Side-chain substitutions in a nanobody designed against ORF060

An aspartate on a helix of ORF060, a protein from Bacilli, lay against consecutive residues of a designed nanobody's CDR3 loop. Around it, the site offered further acidic groups, lysines and a pair of isoleucines. No experiments were involved: all structures and effects on binding were computational predictions.

Target, possibly a single domain of the protein: MDTNKLKSKLVYNKIDPSTLLDSLKEKGINISKSSYYKRMRGEVEFSLSEIRSIADILELTPEEIMDIFFN

Starting nanobody: QVQLVESGGGLVQAGDSLRLSCAASGRTFYLSATGWFRQALGKEREFVAVIKGIKGRIYYTDSVKGRFTISRDNAKNTVYLQMNSLKPEDTAVYYCARLLFTSRENVGLPGEYDYWGQGTQVTVSS

Structure prediction before any mutation:
């Protein structure tokens, strides 16, 4: 996973971690702040359902999904 | 918890304008799609307009293009429907609705939407 590209997308769209986690929670995905930061440090992988929901929130193209999560 | 509250409906004459408001709670409002639907007496609920996602992409049903404008104020968590050149056939209960997954292509289908407001009546007399 390219965490710098993911961070860049979040910052560009002005989405802070709390807002992202609230949006994920609405979609049925519950990640604590600490678990989120483990993923952003590369210590834990995002699940496929998490990737799908993040891609929806950020309106990522299939190419961007591959570049960020599956490189 | 998501709440959607419509306001701005009323009785107007043909050719008049009205602005509807849909106020939402919570900080995730702009990350989803917010649409307007309307239901005339004896008819199915039909799509009017939607603004969706962080890019704010907008779609209208053909019968309102050029007359209605949807807009969004993220600071106020509010979506507006500006309705100009109103016709008697625009008479309906207008509902705002929220769709959490913005990647859906069928934004015109009421069954795709996750949350609904209570509706506001718009009546256009000739």

Residues are numbered sequentially along each chain, without an antibody numbering scheme. The aspartate was target D56. The nanobody's CDR3 also reached target E26 and K27, while CDR1 lay along the helix bearing D22 and CDR2 faced a loop at E59. Each mutant carried one new substitution in the nanobody and was compared with the reference, the best design up to that point.

1. K55E was evaluated for its effect on binding, and the prediction was unfavorable. In CDR2, K55 had packed against target E59. The glutamate put a negative charge beside that carboxylate, and repulsion probably explained the decline. Nanobody I54 also lost its packing with E59, and R27 with target T19. The starting design remained the reference.

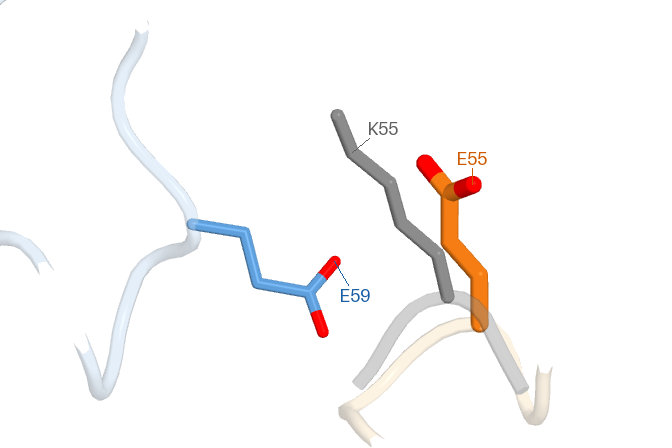
K55E beside target E59, with the old side chain in gray, the new one in orange and the target's residues in blue. The close-ups each come from a single predicted structure, whose polar contacts are dashed; the discussion ignores those that don't recur across predictions.

2. R98P deserved a look because it was predicted to impair binding severely. R98, at the base of CDR3, had formed a salt bridge with target E26. The mutant could not be placed on the target with any confidence. Proline removes the charge and constrains the backbone, and either effect may have contributed. It was discarded.

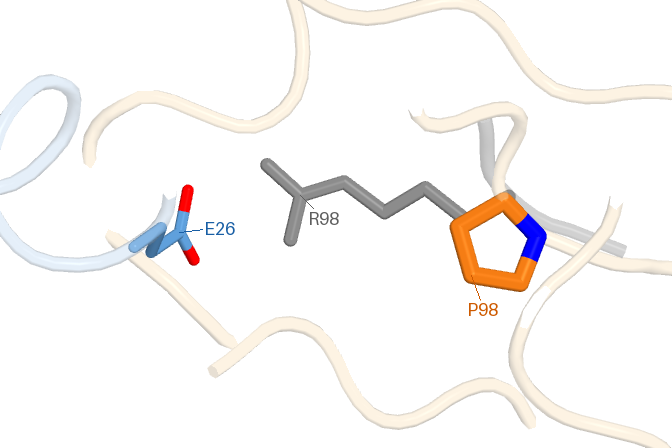
R98P near target E26, with the mutant laid onto the earlier design's pose.

3. When F101Y was applied, binding was expected to stay about the same. Both aromatic rings at this CDR3 position packed against target K27 and D56. The tyrosine hydroxyl added a hydrogen bond to target S53, which perhaps only repaid the cost of shedding water. F101 stayed in the reference.

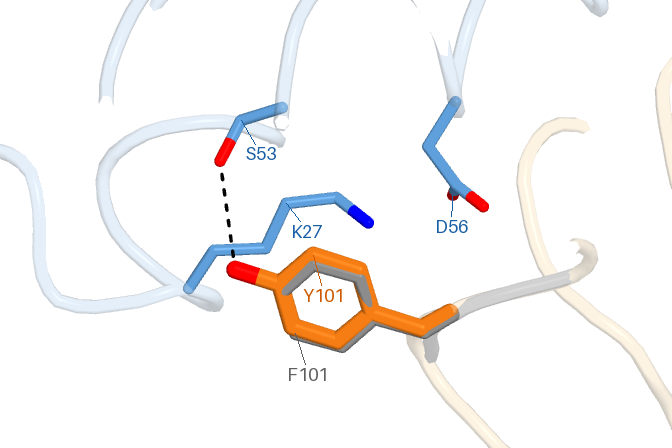
F101Y with target K27, S53 and D56.

4. For S103G, the computed verdict was neutral. In CDR3, S103 had hydrogen-bonded to target D56 through both its backbone and its hydroxyl. Glycine kept the backbone bond, and nanobody F101 gained packing against target R52. The hydroxyl therefore seemed dispensable, although the new packing may have offset its loss. The substitution was not retained.

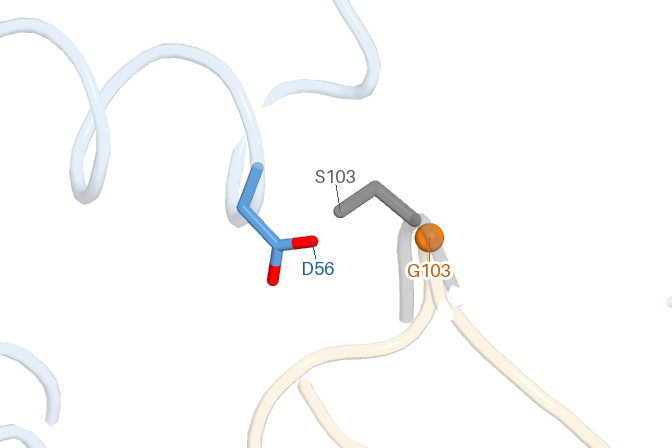
S103G beside target D56.

5. K55R merited attention because it left predicted binding essentially unchanged. Arginine preserved the lysine's packing against target E59 and added a salt bridge and a hydrogen bond to that residue's backbone. Together with K55E, this suggested that avoiding a like charge mattered more here than adding polar contacts. The reference kept K55.

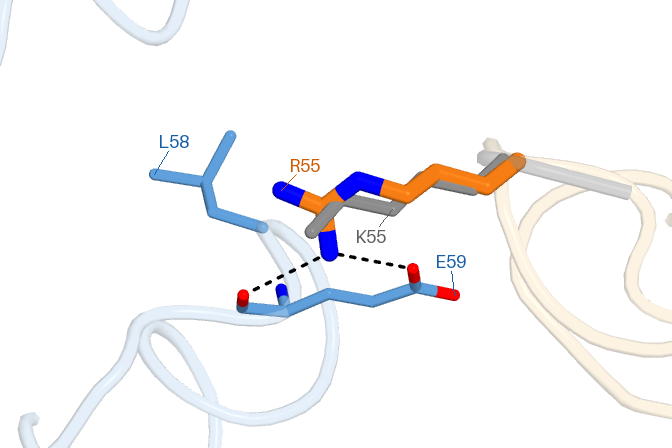
K55R with target L58 and E59.

6. With I54P in place, binding was expected to weaken. In CDR2, I54 had packed against target N13, L58 and E59 and made a backbone hydrogen bond to E59. Proline still touched N13 and E59 but lost L58 and the hydrogen bond, while neighboring K55 no longer packed on E59. Its rigid ring may have disturbed the loop's fit. It was not carried forward.

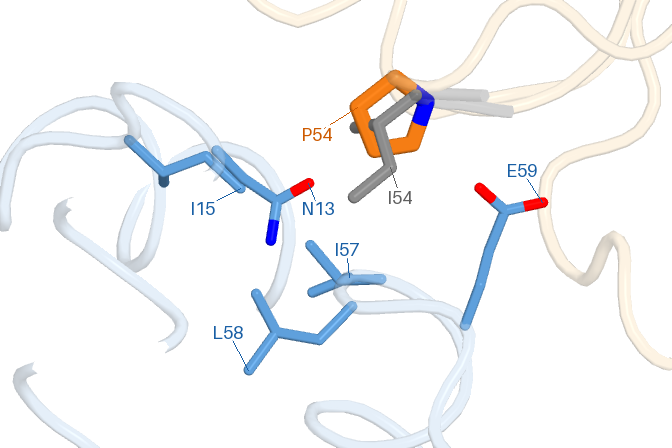
I54P among target N13, I15, I57, L58 and E59.

7. Y30R was assessed next, and the prediction was favorable. The CDR1 tyrosine had only grazed target K14, I15 and T19, whereas arginine hydrogen-bonded to the backbone of target N13 and K14. A long side chain tipped with hydrogen-bond donors is well suited to exposed carbonyl oxygens, which probably accounted for the gain. This mutant became the reference.

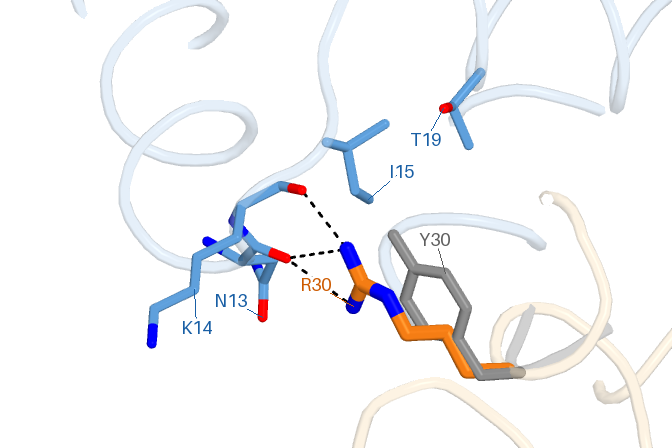
Y30R with target N13, K14, I15 and T19.

8. R98N was instructive because it reduced predicted binding. Asparagine, short and uncharged, made no lasting contact with the target in place of the salt bridge to E26. Since asparagine lacks proline's backbone constraint, the two mutants together suggested that the charge pair itself was valuable. R98 was kept.

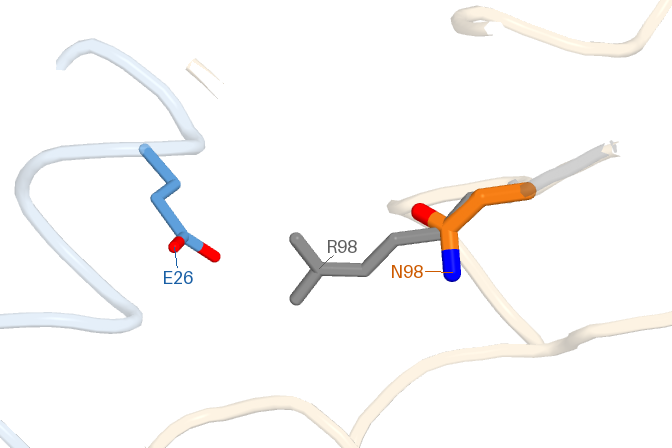
R98N opposite target E26.

9. When T102Y was introduced, binding was expected to weaken sharply. In CDR3, T102 had made a backbone hydrogen bond to target D56, but tyrosine merely brushed K27 and D56. Nanobody R98 lost its salt bridge to E26, and L100 and S103 lost their backbone bonds to K27 and D56, respectively. The large ring apparently dislodged much of the loop. The reference was unchanged.

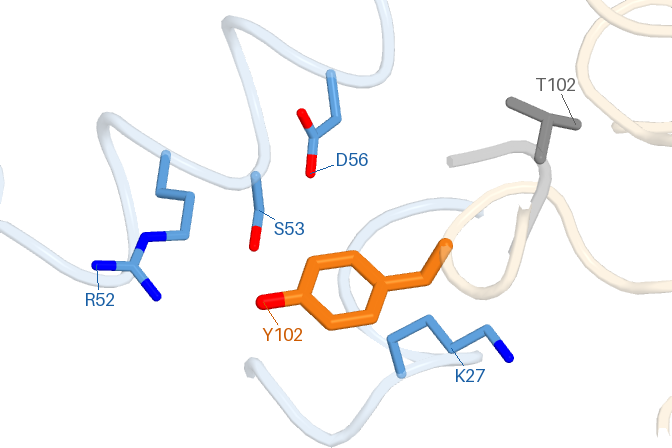
T102Y with target K27, R52, S53 and D56, the old nanobody laid onto the new pose.

10. T102I was evaluated at the same position, and the computed effect was favorable. Isoleucine kept the backbone bond to target D56 and added packing against target E59. Nanobody K55 gained a backbone bond to E59 and F101 packed on target R52, although I54 lost its packing with L58 and E59. Isoleucine is β-branched like threonine, so it may have preserved the loop's shape while adding nonpolar surface without tyrosine's bulk. It joined R30 in the new reference.

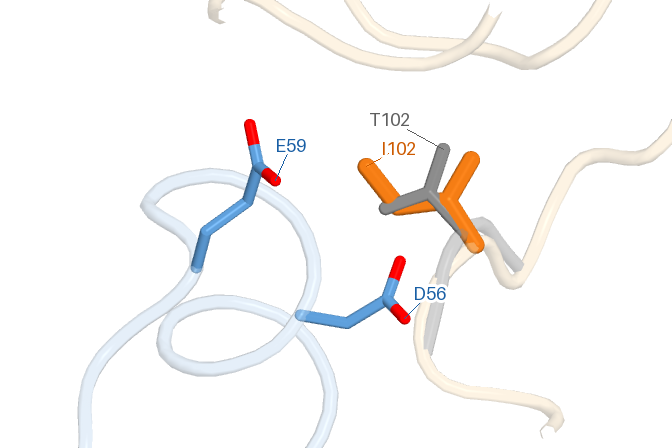
T102I with target D56 and E59.

11. R30E was worth examining because it greatly impaired predicted binding. The hydrogen bonds to the backbone of target N13 and K14 disappeared, and glutamate found no stable partner. Elsewhere in CDR1, R27 lost its packing with target S18 and T19, and T28 with E26. A carboxylate cannot donate hydrogen bonds to carbonyls and may have been repelled by them. R30 stayed.

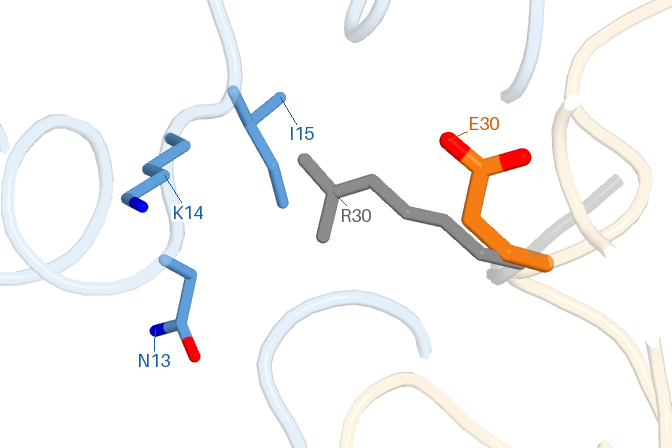
R30E with target N13, K14 and I15.

12. When K55R was applied to the updated reference, binding was again expected to remain about level. Lysine already packed against target E59 and bonded to it through the backbone. Arginine kept both contacts and added a salt bridge, perhaps too exposed to water to contribute much. Lysine was retained.

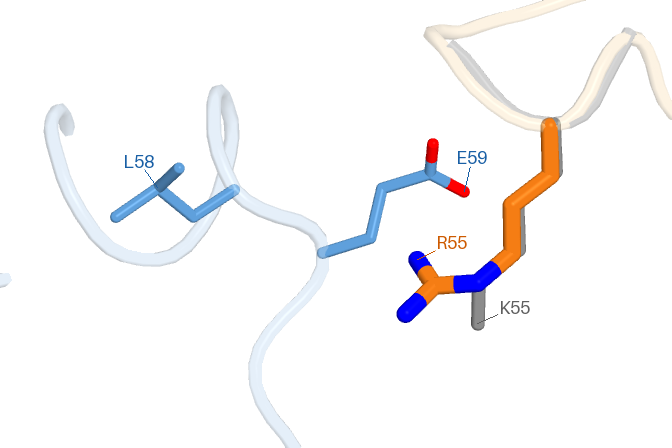
K55R in the updated reference, with target L58 and E59.

13. For G53S, the prediction was strongly unfavorable. This CDR2 glycine had scarcely touched target E59. Serine formed a hydrogen bond to it, but adjacent I54 lost its backbone bond to the same residue. New packing of I54 on target L58 and of I102 on D56 did not compensate. The loop may have needed glycine's small size or backbone freedom, though the contacts alone did not explain so large a decline. G53 was kept.

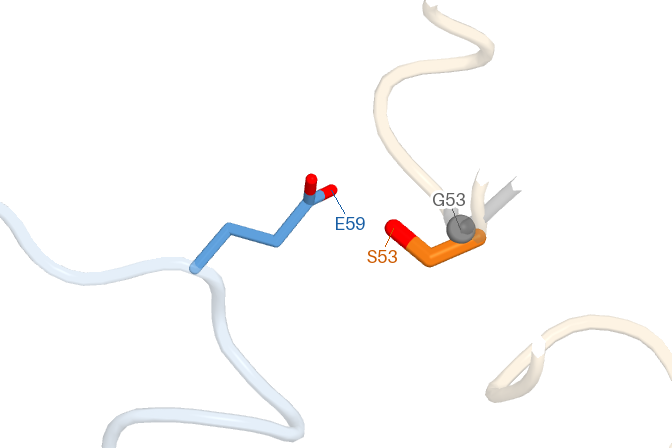
G53S beside target E59.

14. L31G drew attention because it lowered predicted binding substantially. In CDR1, L31 had packed against target I15 and I57, and glycine made no persistent contact. Nanobody I54 picked up I15, but R27 lost its packing with target S18 and T19, and T28 with S23. The leucine probably both covered a hydrophobic patch and held CDR1 in place. It remained in the reference.

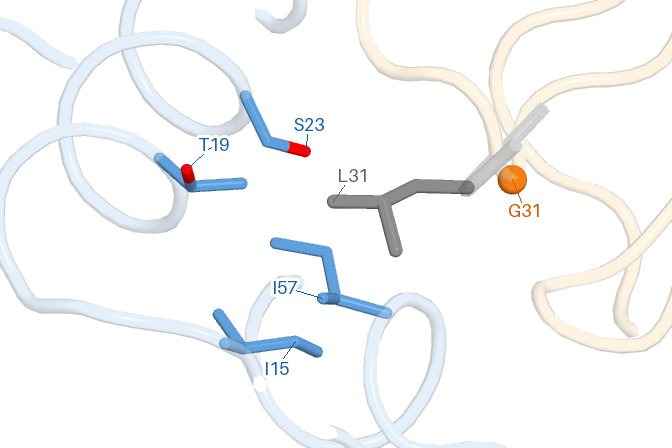
L31G with target I15, T19, S23 and I57.

15. Once F101Q was made, binding was expected to weaken. Phenylalanine had packed against target K27, R52 and D56, whereas glutamine only skimmed K27 and D56. Nanobody I54 regained target L58, without making up the difference. Given that tyrosine had been tolerated, the position seemed to need a broad ring against the nonpolar parts of these charged side chains. The mutant was set aside.

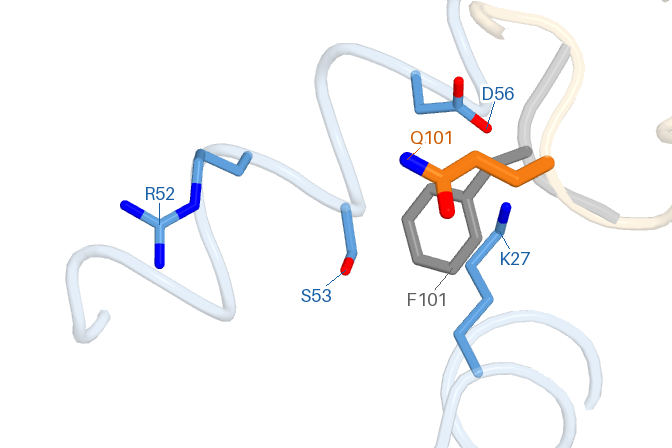
F101Q with target K27, R52, S53 and D56.

16. E112D was evaluated, and the modelled effect on binding was favorable. This CDR3 substitution kept the negative charge and shortened the side chain by one methylene. Neither residue made a sustained contact with the target, so the interface contacts offered no explanation. The mutant became the reference, with R30 and I102 still in place.

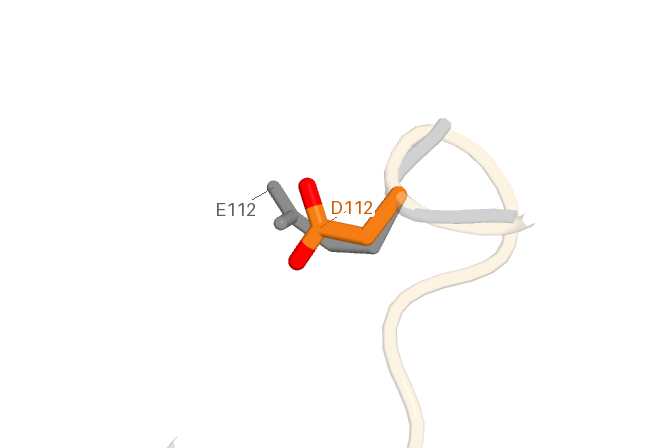
E112D, with no target residue close enough to be drawn.

17. I54V was informative because it hardly moved predicted binding. Valine preserved the packing against target N13 but lacked the backbone hydrogen bond to E59. That bond therefore seemed inessential by itself, and the earlier decline with proline more likely reflected its effect on loop shape. The reference kept I54.

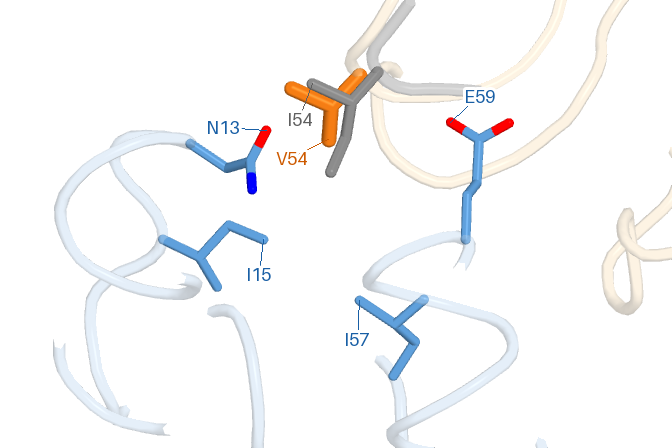
I54V among target N13, I15, I57 and E59.

The best design overall carried Y30R, T102I and E112D. Its predicted binding was far better than that of the starting nanobody, although its interface was modelled with only moderate confidence.

Final nanobody: QVQLVESGGGLVQAGDSLRLSCAASGRTFRLSATGWFRQALGKEREFVAVIKGIKGRIYYTDSVKGRFTISRDNAKNTVYLQMNSLKPEDTAVYYCARLLFISRENVGLPGDYDYWGQGTQVTVSS

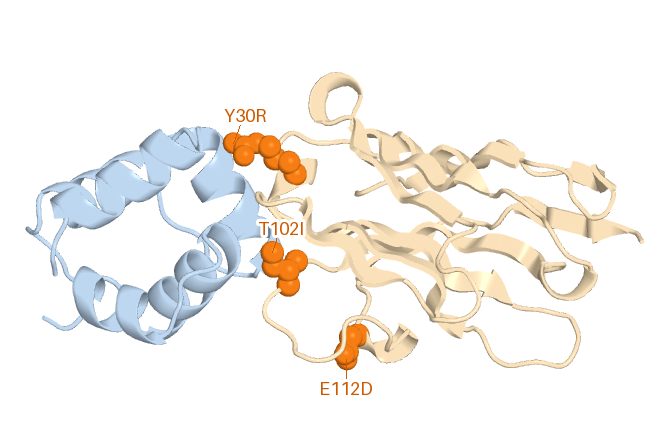
The whole final complex, with the target in pale blue, the nanobody in pale orange and the side chains that differ from the start as orange spheres.

In CDR1, the predictions favored arginine at position 30, bonding to the backbone of target N13 and K14, and leucine at 31, covering target I15 and I57. Nanobody R27 paired with target D22 and T28 bonded to E26, but neither was varied. In CDR2, they favored glycine at 53, isoleucine or valine at 54 against target N13, and lysine or arginine at 55 near E59.

In CDR3, they favored arginine at 98 opposite target E26, an aromatic ring at 101 against K27 and D56, and isoleucine at 102 against E59. Backbone hydrogen bonds from nanobody positions 100, 102 and 103 tied this loop to target K27 and D56, and serine or glycine served about equally at 103. Aspartate was preferred at 112 for reasons that remained unclear.

The predictions argued against glutamate at 30 or 55, proline at 54 or 98, serine at 53 and a bulky ring at 102, and against giving up the leucine at 31, the charge at 98 or the ring at 101. Extra polar bonds alone did not ensure a gain: the favored side chains matched the local chemistry while leaving the loops seated on the target.